Biochemist: The target is NADH-quinone oxidoreductase subunit C from Bacillaceae: MQFEYLTELHGTDFQTHMEVFLYLQSISRKRSLILKTKTDRDQPIVASVTSIWEGAMWPECEAYDLLGIRFEGHPNLHRIFLGEDWKGYPLRKDYKDENPLK

The starting nanobody, numbered sequentially along its chain, is: QVQLQESGGGLVQPGGSLRLSCAASGRIDNVIYMSWFRQAPGKEREFVAVAIEKIGRPFYADSVQGRFTVSRDDAKNTVYLQMNSLKPEDTAVYYCAIRQEVGEGYEPLYWGQGTQVTVSS

The two are predicted to dock like this:
Amino acid sequence: MQFEYLTELHGTDFQTHMEVFLYLQSISRKRSLILKTKTDRDQPIVASVTSIWEGAMWPECEAYDLLGIRFEGHPNLHRIFLGEDWKGYPLRKDYKDENPLK
Amino acid sequence: QVQLQESGGGLVQPGGSLRLSCAASGRIDNVIYMSWFRQAPGKEREFVAVAIEKIGRPFYADSVQGRFTVSRDDAKNTVYLQMNSLKPEDTAVYYCAIRQEVGEGYEPLYWGQGTQVTVSS
């Protein structure tokens, strides 16, 4: 079944667990689909979908950068906004900024 | 739904300055971040600057650090990008984007239509 486009990917911290949401579109069938996958909050790891949809490259890095969700198989997972030296993940529900002032 | 309106682009000489605006309208709830991206011809869209709600200072790509400044007008739901010491390499379409959290998860990333910045002698 053909879902040619990943239109959005993001993560959410529900405090008890995390979820990754995939928004998919099939132009050929004029249908859309939302997939959800659940992961542990303390060690959040899911499979990367970059091998299926190249459009996942940036959104997976966004979720990693802001939530700390790791995507196994991503070719270049890194923090896009905050950099690797930044302490913490700002989108976690219990985030507290403890980084030095610049 | 959220709608973004960018303005302030134009033609400028190297070393010049421009100030871009991004006005957000519609349903604005729990903003996570507002960000600026740019895309030069034949290149991938790249990160420029971000203002993350939970962090009291903006962040910048290395290529613009010290030259660009993000500021906000909360009363108008508007973010600005002050671009100083412009270089030909800054030539691109500049896009504003917003991510907010509603209900059970994030809303999709919303993008503006972009504003052209051209730095040319």
């Amino acid at each position: 079944m053909q879902f040619e486009y990943l239109t959005e990917l993001h993560g959410t911290d529900f405090q008890t667990h995390m979820e990754v949401f995939l928004y998919l579109q099939s132009i050929s069938r004029k249908r859309s689909l939302i997939l959800k996958t659940k992961t542990d909050r303390d060690q959040p790891i899911v499979a990367s979908v970059t091998s299926i949809w190249e459009g996942a490259m940036w959104p997976e890095c966004e979720a990693y950068d802001l939530l700390g969700i790791r995507f196994e198989g991503h070719p270049n997972l890194h923090r896009i906004f905050l950099g690797e030296d930044w302490k913490g993940y700002p989108l976690r529900k219990d985030y507290k900024d403890e980084n030095p002032l610049k | 739904q959220v709608q973004l309106q960018e303005s302030g682009g134009g033609l400028v000489q190297p070393g010049g300055s421009l100030r871009l605006s991004c006005a957000a309208s519609g349903r604005i709830d729990n903003v996570i971040y507002m960000s600026w991206f740019r895309q030069a011809p034949g290149k991938e869209r790249e990160f420029v600057a971000v203002a993350i709600e939970k962090i009291g200072r903006p962040f910048y790509a290395d290529s613009v650090q010290g030259r660009f400044t993000v500021s906000r007008d909360d009363a108008k739901n508007t973010v600005y990008l002050q671009m100083n010491s412009l270089k030909p390499e800054d030539t691109a379409v500049y896009y504003c984007a917003i991510r907010q959290e509603v209900g059970e998860g994030y809303e999709p990333l919303y993008w503006g239509q972009g504003t052209q910045v051209t730095v040319s002698s």

Structural biologist: All structures here are modelled, so every effect on binding is a prediction rather than a measurement.

Biochemist: The first candidate is I52P, in CDR2. What does the isoleucine touch?

Structural biologist: Binder Ile52 rests against target Leu82. With proline, the design ranks worse. The new residue finds no lasting contact, and binder Phe59 loses target Trp86, so the rigid ring may distort the loop.

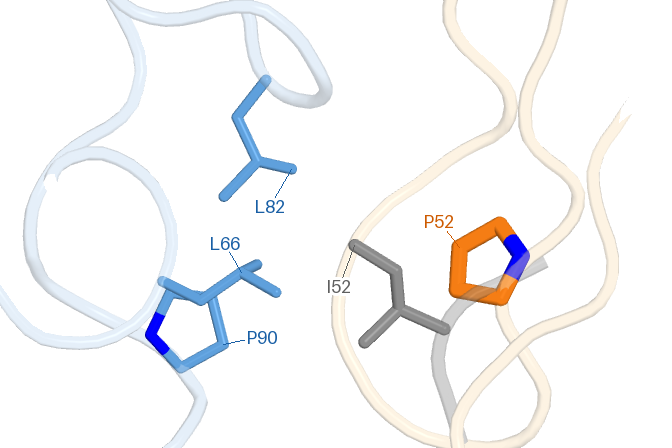
I52P near target Leu66, Leu82 and Pro90, with the old side chain gray, the new one orange and target residues blue. These views use one predicted model apiece and draw its polar contacts as dashes; only those that persist from model to model count as bonds in the text.

Biochemist: What about I55M in CDR2 together with E107L in CDR3?

Structural biologist: Ile55 lies against target Leu82, Trp86 and Pro90, while Glu107 has no stable partner. The modelled interface improves, and this becomes the parent sequence. Met55 keeps the same neighbours and Leu107 grazes target Glu8, though binder Glu101 loses its salt bridge to target Lys93. Flexible methionine may fit better, or removing a negative charge near Glu8 may help; this candidate cannot separate them.

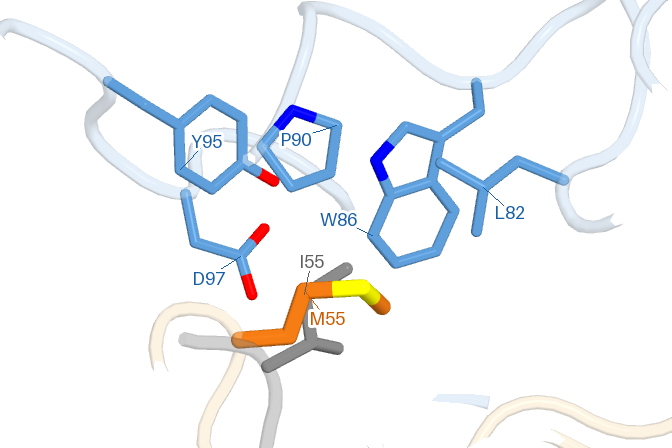
I55M with target Leu82, Trp86, Pro90, Tyr95 and Asp97.

Biochemist: And Y33F, in CDR1?

Structural biologist: Tyr33 hydrogen-bonds to target Glu62 and presses against it, Leu66 and Phe81. Phenylalanine ranks worse. It retains Leu66 and Phe81 but loses Glu62, which suggests that the hydroxyl matters more than the contacts gained elsewhere.

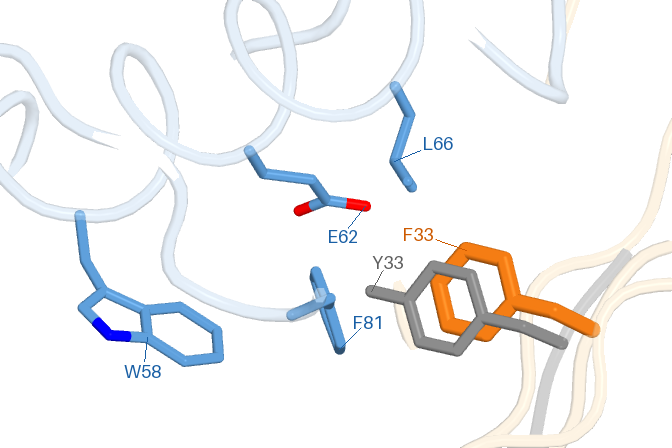
Y33F with target Trp58, Glu62, Leu66 and Phe81.

Biochemist: How does S35W fare, also in CDR1?

Structural biologist: Ser35 only brushes target Phe81. The modelled interface deteriorates sharply. Tryptophan reaches target Trp58 and Phe81, but binder Tyr33 no longer fits against Glu62 and Phe81, and binder Phe37 loses Trp58. The large ring probably displaces its neighbours.

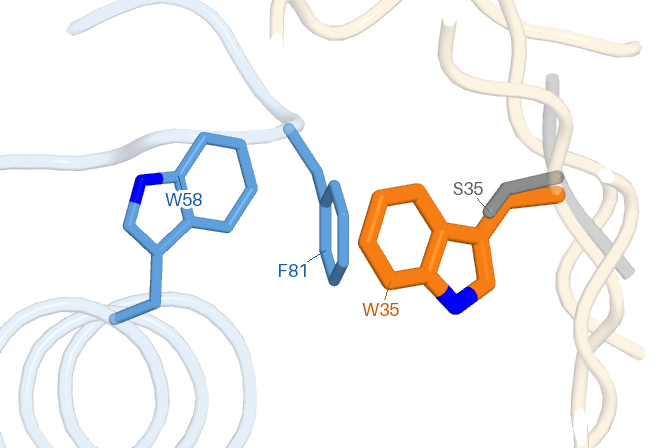
S35W with target Trp58 and Phe81.

Biochemist: What happens with L109W, in CDR3?

Structural biologist: Leu109 sits against target Trp58. This candidate ranks far worse, even though tryptophan touches target Trp58, Glu62 and Phe81 and hydrogen-bonds to Glu62. The contacts don't explain that, although crowding is possible.

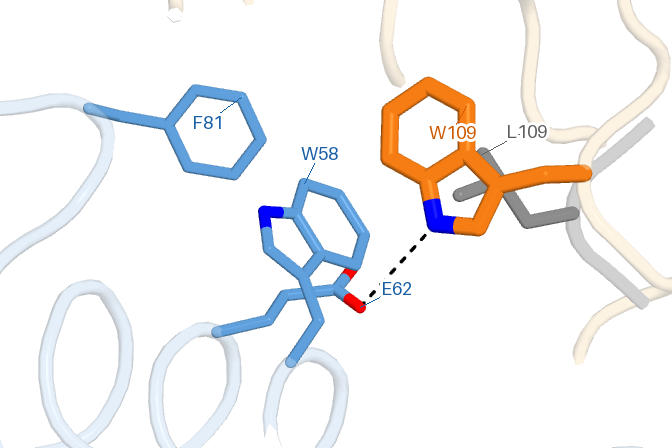
L109W with target Trp58, Glu62 and Phe81.

Biochemist: Next come I52T and L109G together.

Structural biologist: In this parent sequence, Ile52 contacts target Pro90, and Leu109 still meets target Trp58. The pair ranks far worse, and the predicted arrangement is too uncertain to read contacts from. Both replacements remove nonpolar surface, a plausible cost, but neither can be singled out.

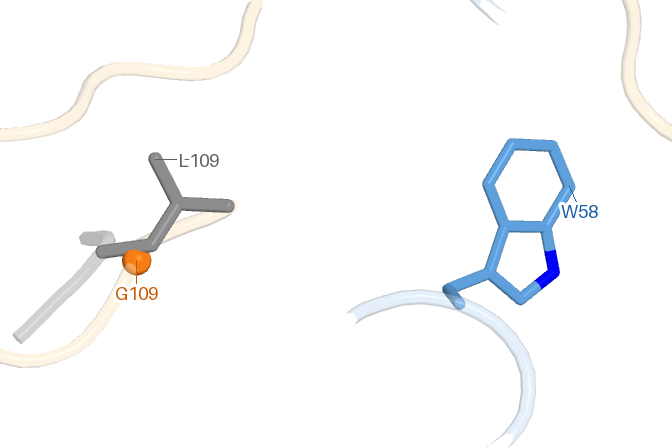
L109G with target Trp58.

Biochemist: What does S35I do?

Structural biologist: It replaces the serine that skims target Phe81, and the modelled interface deteriorates, though less than with tryptophan. Isoleucine settles against Phe81, while binder Leu109 loses target Trp58. Both larger residues cost a neighbour its contact, so space here seems limited.

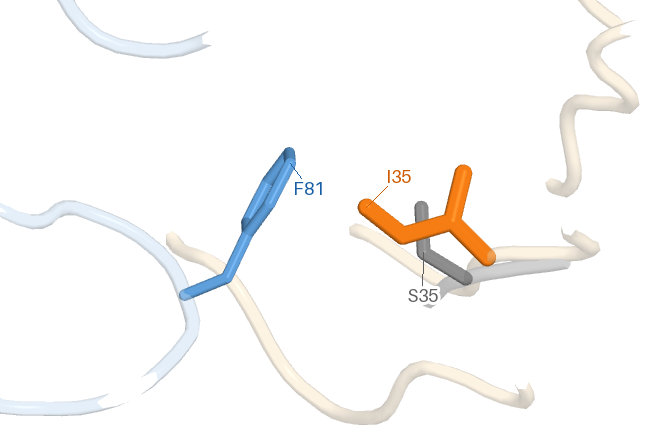
S35I with target Phe81.

Biochemist: And V50D, in CDR2?

Structural biologist: Val50 also leans on target Phe81. Aspartate ranks worse. It still touches the ring, but burying a charge against a nonpolar surface is probably costly. Binder Ile52 also loses target Pro90.

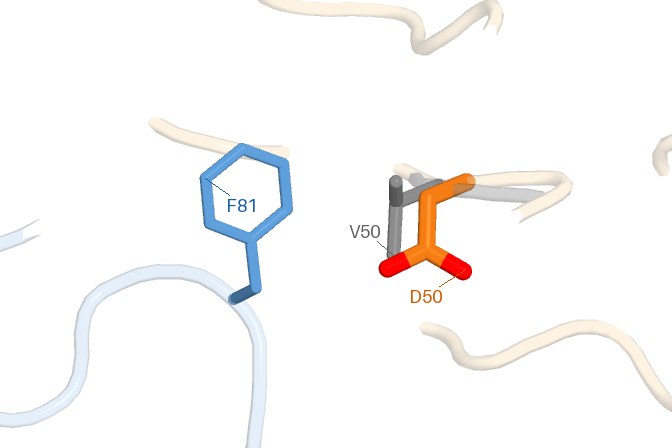
V50D with target Phe81.

Biochemist: How about M55W?

Structural biologist: Met55 spans target Leu82, Trp86 and Pro90. With this replacement the modelled interface deteriorates. Tryptophan keeps Leu82 and Pro90 but trades Trp86 for target Tyr95, perhaps because its rigid ring cannot follow the same surface.

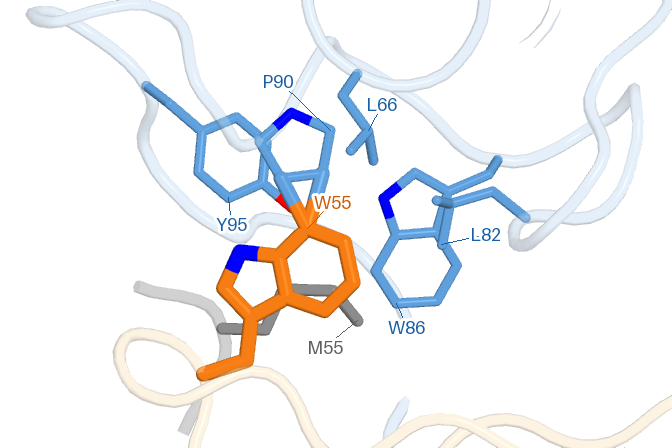
M55W with target Leu66, Leu82, Trp86, Pro90 and Tyr95.

Biochemist: What does M34Y change in CDR1?

Structural biologist: Met34 has no consistent contact with the target. The candidate ranks better and becomes the parent sequence, keeping Met55 and Leu107. Tyrosine has no steady contact either, so any benefit is presumably indirect. Binder Asp62 gains a salt bridge to target Lys102 and binder Trp111 meets target Trp58, while binder Arg57 loses a hydrogen bond to the backbone of target Pro100.

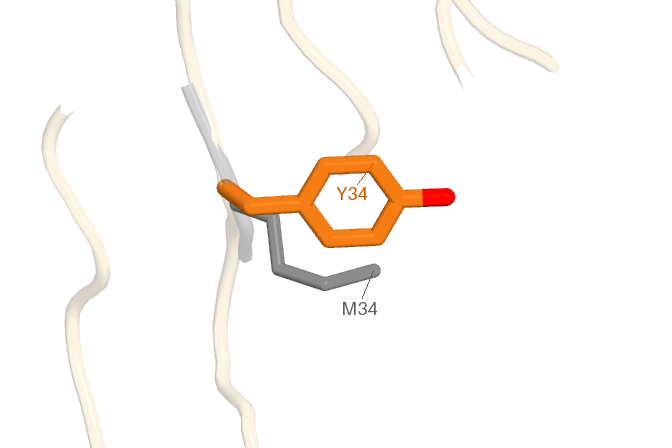
M34Y, with no target residue close enough to be drawn.

Biochemist: M55I restores the starting residue there. What follows?

Structural biologist: Met55 is still against target Leu82, Trp86 and Pro90, and the reversion ranks worse. Isoleucine touches the same residues, and some contacts even appear elsewhere, so the contacts alone give no reason. Still, this isolates a preference for methionine, whose unbranched chain may adapt better than isoleucine or tryptophan.

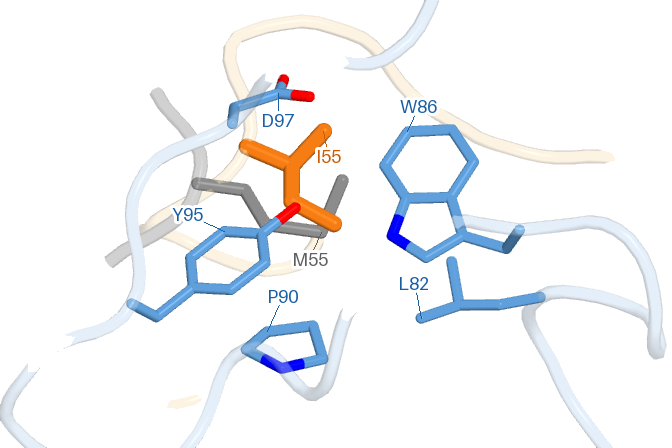
M55I with target Leu82, Trp86, Pro90, Tyr95 and Asp97.

Biochemist: And P108S, in CDR3?

Structural biologist: Pro108 makes only glancing contact with target Glu8. The modelled interface improves greatly, and this is the new parent sequence. Serine hardly touches Glu8 either, but the loop's contacts shift. Binder Gly105 takes over from Glu104 in a backbone hydrogen bond to target Thr12, and binder Tyr106 leaves target His10 for Phe21 and Ile34. Removing proline's constraint probably lets CDR3 settle along the target's strands.

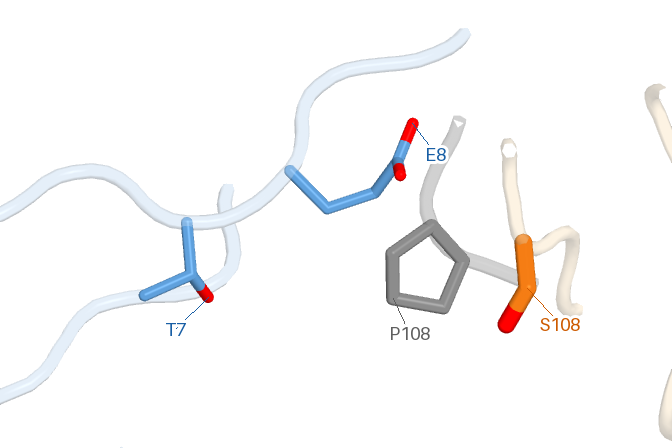
P108S with target Thr7 and Glu8.

Biochemist: Where does K54L, in CDR2, land?

Structural biologist: Lys54 hydrogen-bonds to the backbone of target Arg92. Leucine ranks about the same, so the parent sequence stays. It lightly brushes target Pro90, Leu91, Arg92 and Tyr95. Either the bond contributes little or these contacts offset its loss.

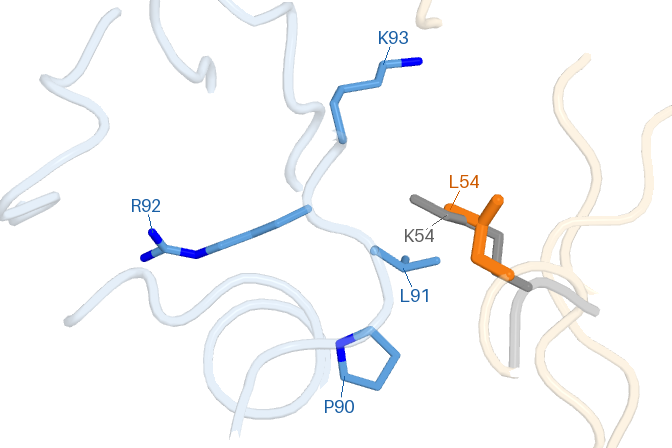
K54L with target Pro90, Leu91, Arg92 and Lys93.

Biochemist: What about Y106I with L109E, both in CDR3?

Structural biologist: Tyr106 now lies across target Phe21, Tyr23, Ile34 and Lys36, hydrogen-bonding to Lys36. Leu109 touches target Trp58, and its backbone bonds to target Glu8. Together the replacements rank worse. Ile106 keeps only Phe21, and Glu109 puts a negative charge near target Glu62. Lost coverage, repulsion or both could be responsible.

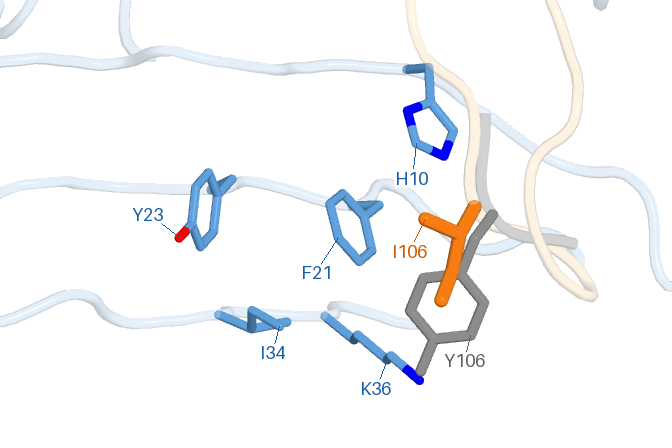
Y106I with target His10, Phe21, Tyr23, Ile34 and Lys36.

Biochemist: And G105R with Y106N?

Structural biologist: Gly105 makes the backbone bond to target Thr12, and Tyr106 covers the patch just described. The modelled interface deteriorates. Arg105 meets target Phe14, Asn106 has no stable partner, and the backbone bonds from binder Leu107 and Leu109 to target His10 and Glu8 disappear. The loop seems to slip from the strand, through either replacement or both.

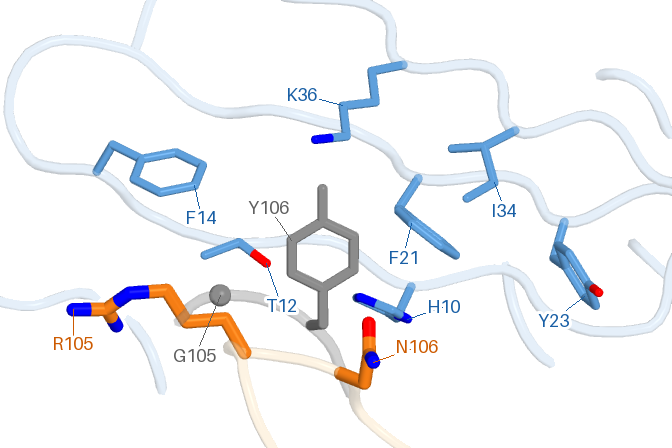
G105R and Y106N with target His10, Thr12, Phe14, Phe21, Tyr23, Ile34 and Lys36.

Biochemist: How does R57K compare, in CDR2?

Structural biologist: Arg57 forms a salt bridge with target Asp97, hydrogen-bonds to the backbone of Asn99 and touches Leu101. The ranking is essentially unchanged, and the parent sequence is kept. Lysine merely grazes target Trp86, and binder Phe59 loses target Phe81. Arginine's contacts with this loop therefore seem to add little.

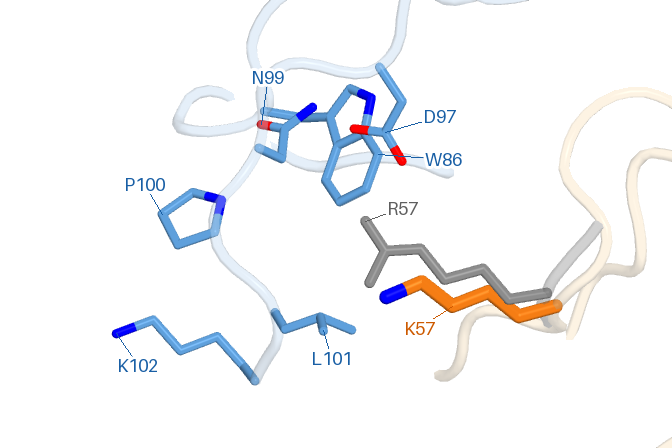
R57K with target Trp86, Asp97, Asn99, Pro100, Leu101 and Lys102.

Biochemist: Which design comes out best overall?

Structural biologist: The one carrying M34Y, I55M, E107L and P108S. It ranks far better than the start, and its interface is predicted with confidence: QVQLQESGGGLVQPGGSLRLSCAASGRIDNVIYYSWFRQAPGKEREFVAVAIEKMGRPFYADSVQGRFTVSRDDAKNTVYLQMNSLKPEDTAVYYCAIRQEVGEGYLSLYWGQGTQVTVSS

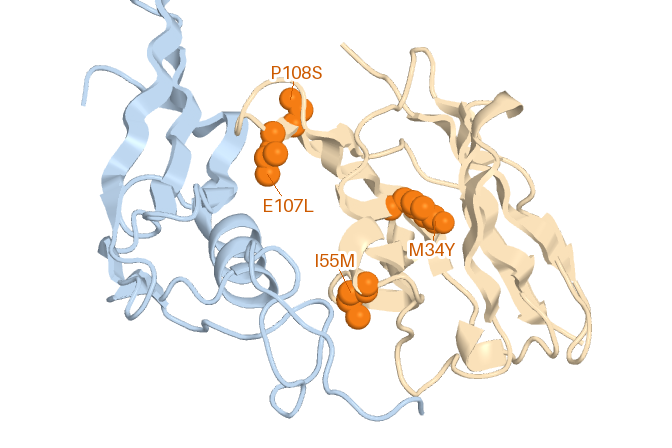
The whole final complex, with the target pale blue, the binder pale orange and side chains that differ from the start as orange spheres.

Biochemist: So what does this target want from a binder?

Structural biologist: The predictions favor a close nonpolar fit around target Phe81, supplied by binder Tyr33, Phe37, Phe47, Val50 and Phe59. Binder Leu109 and Trp111 join Phe37 against target Trp58, while Ile52 and a flexible Met55 meet the target loop bearing Leu82, Trp86 and Pro90. The target's acidic residues take polar partners: binder Tyr33 hydrogen-bonds to Glu62, and binder Arg99 forms salt bridges with Glu8 and Glu62.

In CDR3, they favor serine over proline at 108, with the backbone of binder positions 105, 107 and 109 bonded along the target's Glu8 to Thr12 strand. Binder Tyr106 covers the Phe21 patch, although it is only ever replaced alongside another residue. Tyrosine at binder position 34 appears to help indirectly, while 54 and 57 tolerate the replacements tried.

They disfavor larger residues at binder position 35, tryptophan at 55 or 109, proline at 52, a negative charge at 50 and possibly 109, and losing the hydroxyl at 33. Extra contacts from one side chain do not by themselves improve predicted binding, especially when its neighbours lose theirs.